The target is the purine-binding chemotaxis protein CheW from Halorussus.

Target sequence: MSAAESDAGADGESLTVLEFAFGSQRYCMRIERVVEIVRKGSVTPLPNTPPHVEGVMDLRGETTRLVDPTRLLDVDEDGAKEMVLVLESGDEGPVGWLVGDVHRVRRVTTDDLDETVGSGQIKGVFTDGDHVVWIDPDDALSSR

Starting binder: REERLENHLEFLREMKEKGEYKSQEVSIHRDLIGHFVEDNFGDDGVWPLLRADDDEEGVDRLIEVAEKALEKVRNQ

Structure prediction before any mutation:
Amino acid sequence: MSAAESDAGADGESLTVLEFAFGSQRYCMRIERVVEIVRKGSVTPLPNTPPHVEGVMDLRGETTRLVDPTRLLDVDEDGAKEMVLVLESGDEGPVGWLVGDVHRVRRVTTDDLDETVGSGQIKGVFTDGDHVVWIDPDDALSSR
Amino acid sequence: REERLENHLEFLREMKEKGEYKSQEVSIHRDLIGHFVEDNFGDDGVWPLLRADDDEEGVDRLIEVAEKALEKVRNQ
């Protein structure tokens, strides 16, 4: 009878994630973190910014700061990044992640999550089928 | 590619069946459908059609656009 009291009910938590890529590696984040998905427009470089900051882009009259997350995640990726995931941000204004391709919306379950490989920005890897790395954008930005 | 459109239709139809409309999810499907149509057919006139509300009428519009796009892909 002891197992019934201790089963915390962590099983089967369902998450809806957005799948995207840098090169051949697949990543995802909670769909709630993404405000919109746009094509990269003209980028205005900024002097004296961290290496992961590409510059700014105008989005309907609002300045969006563009980040190359491969610099934050220490991923060796040279491919073109033509899409922007505009993320929910605080008082500092919108932030956009430059990504290569956005694949699909997907339901995943924490039953398939391997948390033992998580470190900082990486919350873990979903292992049902293809391996998909789950990232929390707030953690990724904060760890730099 | 028709798999991407089918993915969006699956989620949108489920929302309609349940009567539960998650605004942020609808918005993401709207963006992806619009980009798909623009990329595959060169039709940027689709965006005004996709700017409906995130409710039953908005989702019905998205489904209609995605189904037309799927039909076009299948006829190529």

None of these binders has been made or tested, and every structure and binding effect is a prediction.

## Round 1

Q: Binder Asn7 hydrogen-bonds to the backbone of target Val105, Leu32 rests against target Ile37 and Val102, and Asp39 forms a salt bridge with target Arg39. What follows from Asn7 to Tyr, Leu32 to Phe and Asp39 to Ala?

A: Binding is predicted to weaken greatly. Tyr7 lies against target Arg104, Phe32 keeps only Val102, and Ala39 makes no lasting contact. The lost polar links may be responsible. The starting design remains the parent sequence.

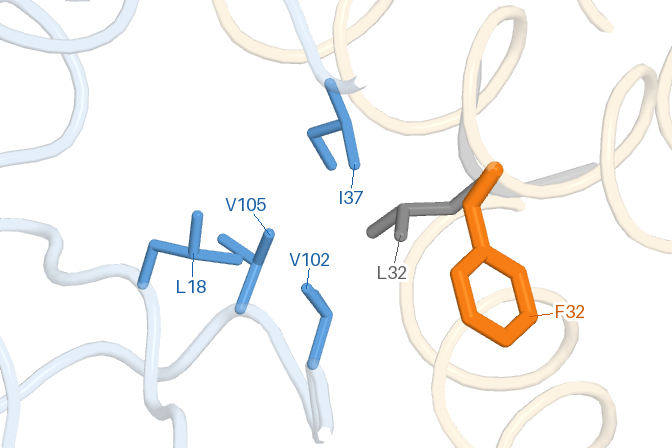
Binder Leu32 to Phe, with the old side chain gray, the new one orange, and target Leu18, Ile37, Val102 and Val105 blue. Only one of the repeated predictions is pictured each time, with dashes for its possible hydrogen bonds; the text goes by what most predictions agree on, which may be fewer bonds.

## Round 2

Q: In the binder's first helix, Asn7 bonds to the target backbone while His8 has no steady partner. How do Asn7 to Asp and His8 to Asn fare?

A: The pair is expected to reduce affinity sharply and is dropped. No reliable binding arrangement emerges, leaving no contacts to explain why.

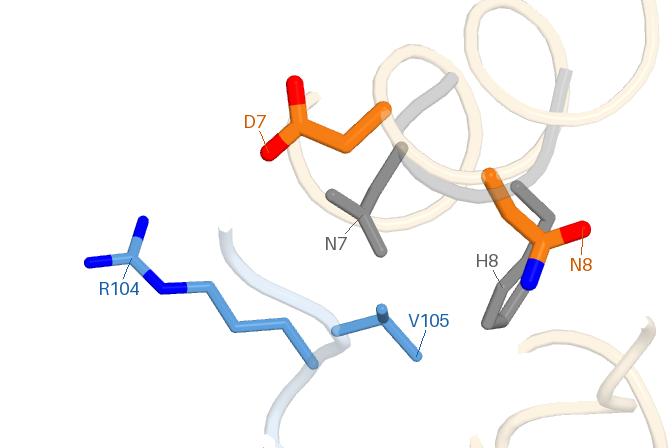
Binder Asn7 to Asp and His8 to Asn, overlaid on the parent's pose beside target Arg104 and Val105.

## Round 3

Q: Along the binder's second helix, Glu25 touches target Ile31, Leu32 meets Ile37 and Val102, and Asp39 pairs with Arg39. What about Glu25 to Lys, Leu32 to Ile and Asp39 to Thr?

A: This variant is predicted to bind far more weakly, so the parent stays. Its placement is too uncertain to single out a cause.

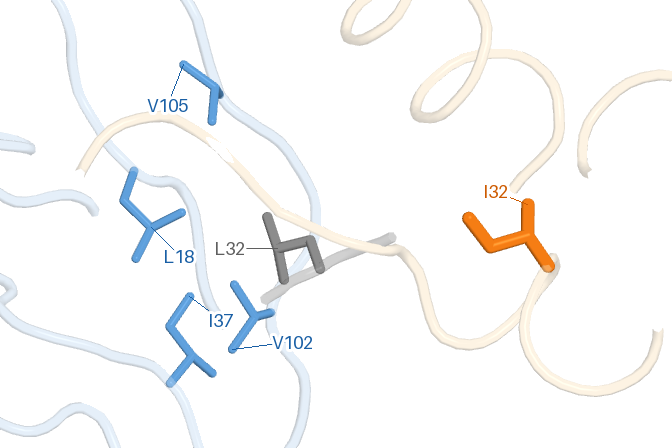
Binder Leu32 to Ile, overlaid on the parent's pose near target Leu18, Ile37, Val102 and Val105.

## Round 4

Q: Binder His35 hydrogen-bonds to the backbone of target Ile37 and nestles against Ile37, Val38 and Met83. Suppose His35 to Phe joins Asn7 to Asp, at the residue bonded to target Val105?

A: Together they are predicted to weaken binding severely, and neither is kept. The model finds no convincing fit, so the reason is unclear.

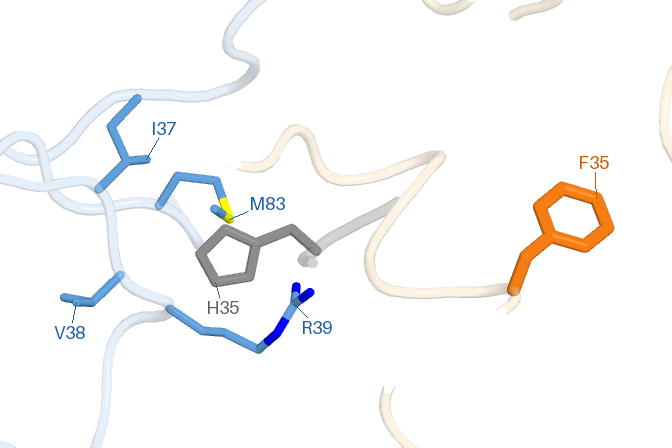
Binder His35 to Phe, overlaid on the parent's pose near target Ile37, Val38, Arg39 and Met83.

## Round 5

Q: Binder Phe11 covers target Val105, Arg106 and Arg107; Ile28 sits against target Ile31, Val34, Glu36 and Ile37; Asp39 pairs with target Arg39. What comes of Phe11 to Leu, Ile28 to Thr and Asp39 to Gln?

A: The set is expected to reduce affinity and is discarded. Leu11 loses Arg106, Thr28 retains only Ile31, and Gln39 merely grazes Arg39. Thinner packing and the missing charge pair probably outweigh a new salt bridge from binder Glu25 to target Arg107.

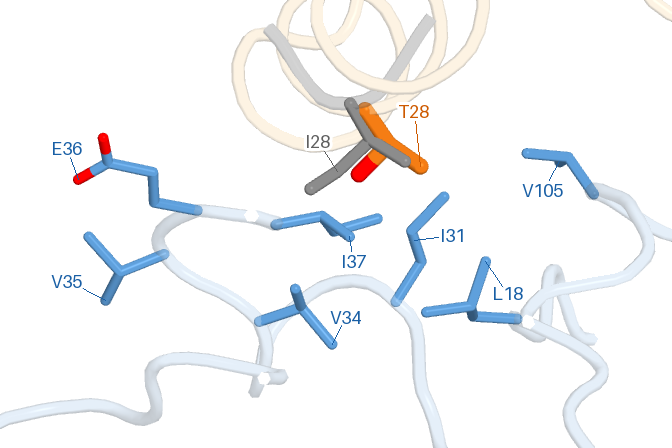
Binder Ile28 to Thr among target Leu18, Ile31, Val34, Glu36 and Ile37.

## Round 6

Q: Binder His8 has no steady partner, while Asp31 bonds to the backbone of target Ile37 and lies against target Glu36, another acid. What do His8 to Asn and Asp31 to Asn do?

A: They are predicted to strengthen binding, giving a new parent sequence. Asn8 still lacks a lasting contact, while Asn31 keeps the backbone bond and packs against Ile37. Swapping an acid for a similarly shaped neutral amide plausibly relieves repulsion from Glu36, though the replacements are not tested separately.

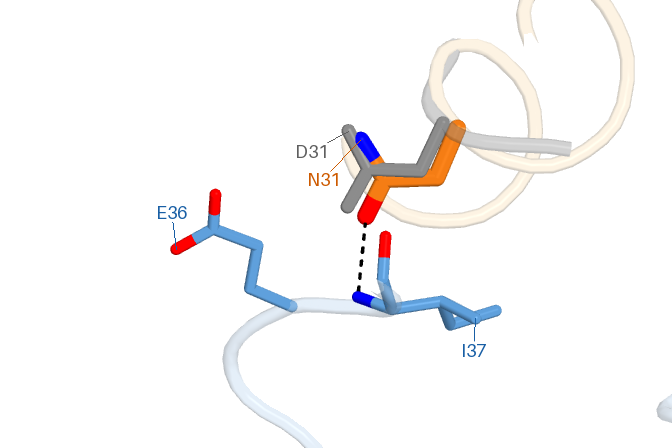
Binder Asp31 to Asn beside target Glu36 and Ile37.

## Round 7

Q: Binder Asn7 bonds to target Val105, His29 leans on that same valine, and His35 meets target Ile37, Val38 and Met83. On this parent, how do Asn7 to Asp, His29 to Leu and His35 to Phe fare?

A: The trio is expected to enhance affinity and becomes the parent sequence. Asp7 forms a salt bridge with target Arg104, and binder Asn8 now bonds to the target backbone at His103 and Val105. Leu29 stays on Val105, while Phe35 loses histidine's hydrogen bond but extends its packing to Arg39. Nonpolar side chains likely suit these greasy surfaces. Asp7 and Phe35 fared badly in round 4, so their effect apparently depends on the surrounding sequence.

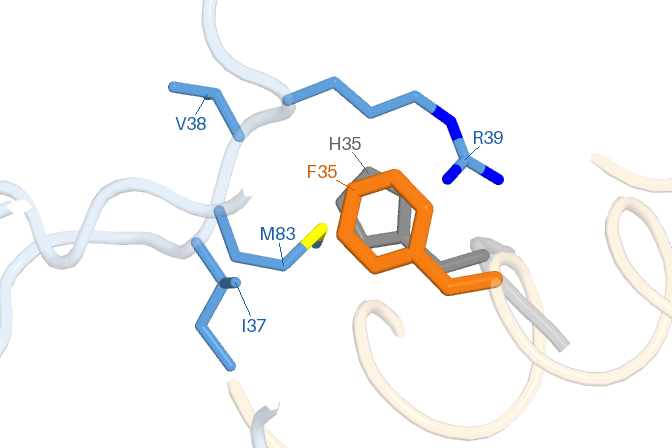
Binder His35 to Phe against target Ile37, Val38, Arg39 and Met83.

## Round 8

Q: Binder Asn8 bonds to the backbone of target His103 and Val105, and Ile28 fits among target Leu18, Ile31, Val34, Glu36 and Ile37. What happens with Asn8 to Glu and Ile28 to Pro?

A: Much weaker binding is predicted, and the parent stands. Glu8 keeps the Val105 bond but loses His103, Pro28 reaches only Ile31 and Ile37, and binder Arg4 loses its partners. Proline, lacking a backbone NH, may also disturb the second helix.

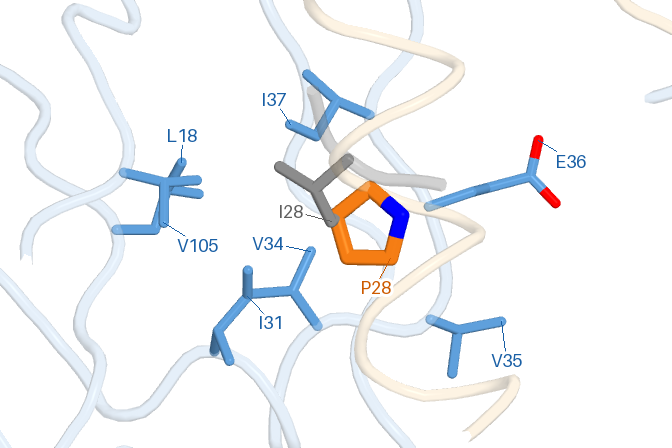
Binder Ile28 to Pro among target Leu18, Ile31, Val34, Glu36 and Ile37.

## Round 9

Q: Binder Arg4 pairs with target Asp101 and bonds to His103, while Leu32 touches target Ile37, Val102 and Arg104. What is the effect of Arg4 to His and Leu32 to Phe?

A: Predicted affinity hardly moves, so the parent is retained. His4 rests on His103 without the salt bridge, and Phe32 only brushes Val102 and His103. Neither original side chain seems essential.

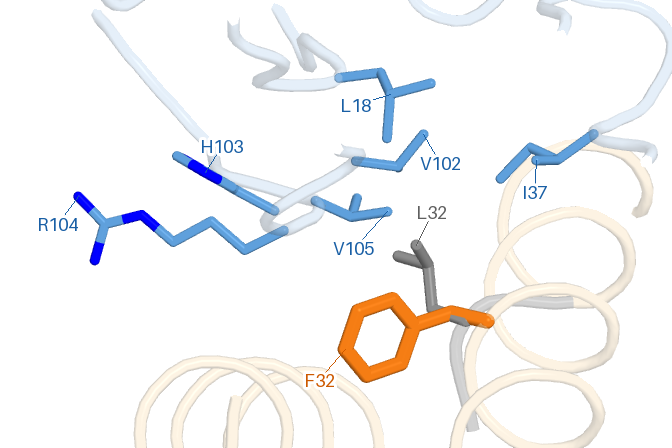
Binder Leu32 to Phe near target Ile37, Val102, His103 and Arg104.

## Round 10

Q: Binder Gln24 bonds to the backbone of target Val34, Asn31 to that of Ile37, and Phe35 covers target Ile37, Val38, Arg39 and Met83. How about Gln24 to Met, Asn31 to Asp and Phe35 to Glu?

A: These replacements are predicted to weaken binding and are set aside. Met24 rests on target Glu32 without the backbone bond, while Asp31 keeps its bond. Glu35 pairs with Arg39 but leaves Ile37 and Val38, suggesting that a salt bridge is a poor exchange for nonpolar packing, though all three changes may contribute.

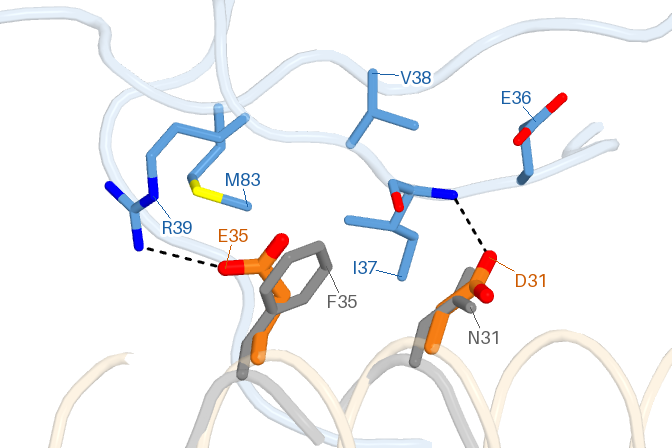
Binder Phe35 to Glu and Asn31 to Asp beside target Glu36, Ile37, Val38, Arg39 and Met83.

## Round 11

Q: Binder Arg4 engages target Asp101 and His103; Asp54, in a loop, and Arg61, in the third helix, have no steady target partners. What follows from Arg4 to Val, Asp54 to Ser and Arg61 to Lys?

A: The variant is expected to bind about as tightly, and the parent continues. Val4 packs against His103 and Arg104, perhaps offsetting the lost polar links. Ser54 and Lys61 stay out of steady contact.

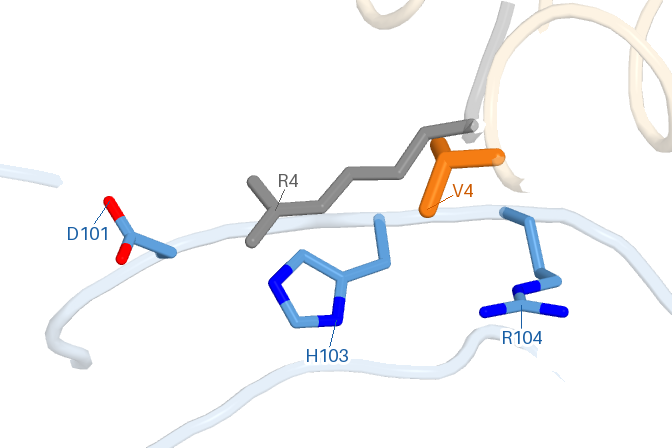
Binder Arg4 to Val near target Asp101, His103 and Arg104.

## Round 12

Q: Binder Arg4 and Asp7 pair with target Asp101 and Arg104 respectively, and Leu32 touches target Ile37, Val102 and Arg104. What do Arg4 to Ser, Asp7 to Gln and Leu32 to Tyr bring?

A: No clear change in binding is predicted, and none is adopted. Ser4 touches His103, Gln7 lies along Arg104, and Tyr32 skims Ile37, Val102 and His103. Both salt bridges appear dispensable, possibly because exposed charges are already well satisfied by water.

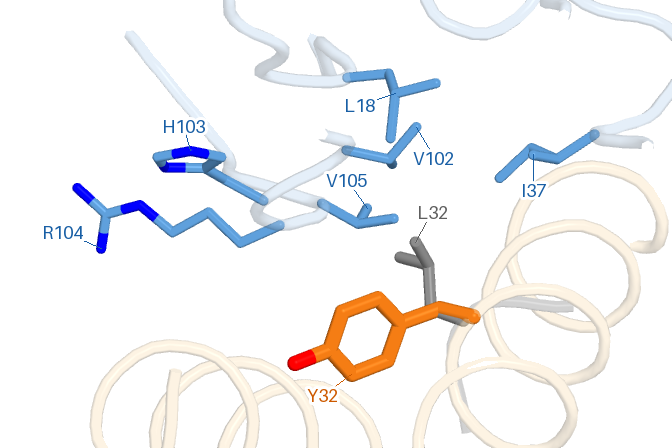
Binder Leu32 to Tyr near target Ile37, Val102, His103 and Arg104.

## Round 13

Q: Binder Arg4 engages target Asp101 and His103, and Asn8 bonds to the target backbone at His103 and Val105. What happens with Arg4 to Leu and Asn8 to Leu?

A: This pair is expected to reduce affinity greatly, so the parent stays. Leu4 still touches His103, but Leu8 makes no lasting contact. Since position 4 has tolerated varied replacements, the likelier cause is position 8, where leucine's side chain cannot hydrogen-bond to the target strand.

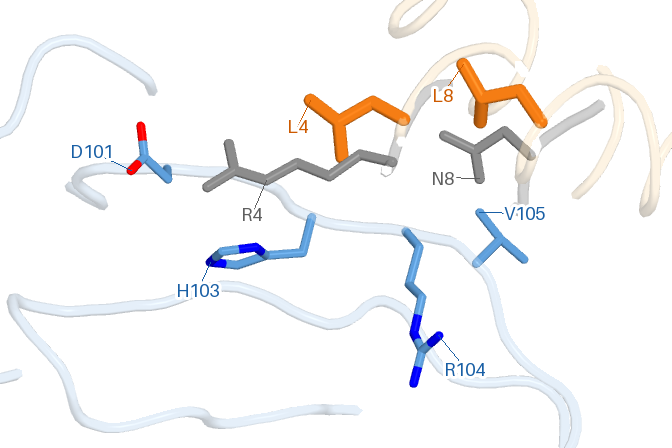
Binder Arg4 to Leu and Asn8 to Leu beside target Asp101, His103, Arg104 and Val105.

## Round 14

Q: Binder Asp7 pairs with target Arg104, and Asn31 bonds to the backbone of target Ile37. How do Asp7 to Ser and Asn31 to Lys compare?

A: Binding is predicted to stay much the same, leaving the parent in place. Ser7 has only glancing contacts, while Lys31 keeps the backbone bond and pairs with target Glu36. One salt bridge may replace the other, or neither may matter much.

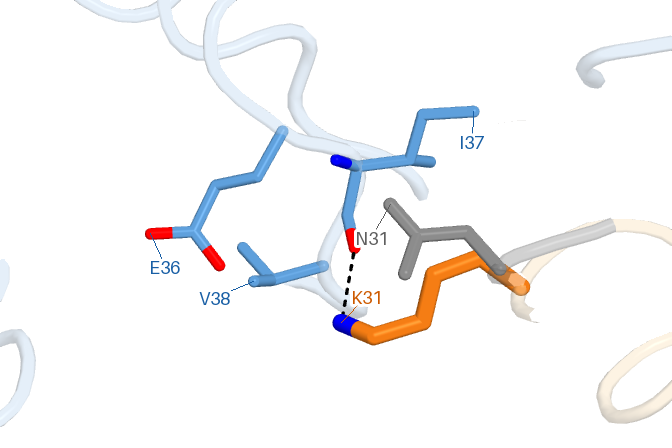
Binder Asn31 to Lys beside target Glu36, Ile37 and Val38.

## Round 15

Q: Binder Lys18 sits near the similarly charged target Arg107, and Ile28 fits among target Leu18, Ile31, Val34, Glu36 and Ile37. What comes of Lys18 to Asp and Ile28 to Val?

A: Expected affinity is essentially unchanged, and the parent is kept. Asp18 scarcely reaches Arg107. Val28 holds Leu18, Ile31 and Val34, which may be the important part of this nonpolar patch.

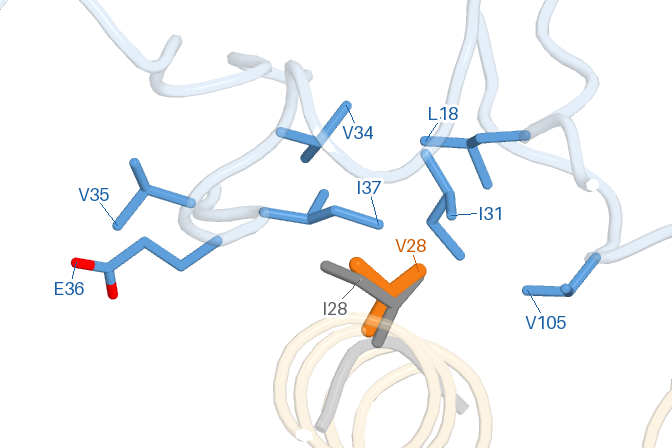
Binder Ile28 to Val among target Leu18, Ile31, Val34, Glu36 and Ile37.

## Round 16

Q: Binder Ile28 fills that patch, Asn31 bonds to target Ile37, and Leu32 touches target Ile37, Val102 and Arg104. What about Ile28 to Val, Asn31 to Tyr and Leu32 to Val?

A: The variant is predicted to bind about equally well and does not displace the parent. Val28 reaches target Leu18, Ile31, Val34 and Val105, while Val32 makes only light contact. Tyr31 lies against Glu36 and Ile37, perhaps compensating for the lost hydrogen bond.

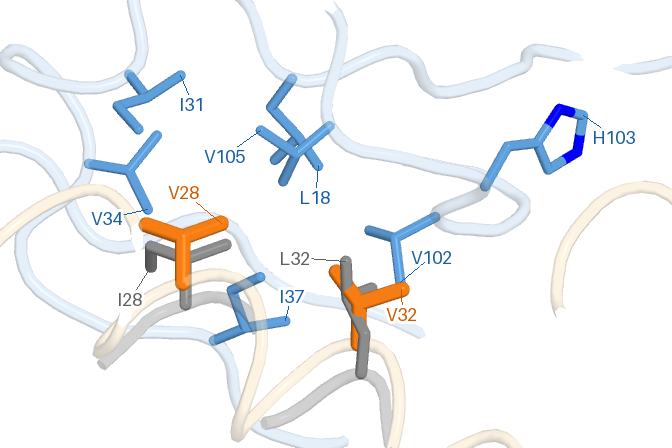
Binder Ile28 to Val and Leu32 to Val near target Leu18, Ile31, Val34, Ile37, Val102 and Val105.

## What this target wants

The best design comes from round 7 and is predicted to bind far more tightly than the start. It carries Asn7 to Asp, His8 to Asn, His29 to Leu, Asp31 to Asn and His35 to Phe.

Final binder: REERLEDNLEFLREMKEKGEYKSQEVSILRNLIGFFVEDNFGDDGVWPLLRADDDEEGVDRLIEVAEKALEKVRNQ

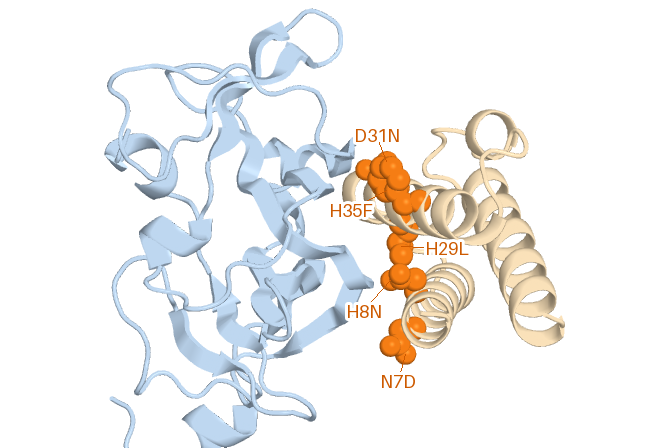
The final complex, with the target pale blue, the binder pale orange and side chains that differ from the start as orange spheres.

The predictions favor nonpolar packing framed by hydrogen bonds to the target's backbone. On the binder's first helix, they favor Asn8 bonding to target His103 and Val105, with Phe11 covering Val105 through Arg107. On the second, they favor Ile or Val at 28 against target Leu18, Ile31 and Val34, Leu29 on Val105, and Phe35 over Ile37, Val38 and Met83. Binder Gln24 adds a backbone bond to target Val34, and position 31, near target Glu36, accepts Asn, Lys or Tyr.

Binder positions 4, 7 and 32 are fairly forgiving in the final design, and the salt bridges from 4 and 7 seem optional. The predictions argue against Leu or Glu at 8, Pro or Thr at 28, and acids at 31 or 35. Every variant lacking binder Asp39, the partner of target Arg39, is also predicted to bind more weakly. All these replacements come in combinations, so each individual preference remains an inference.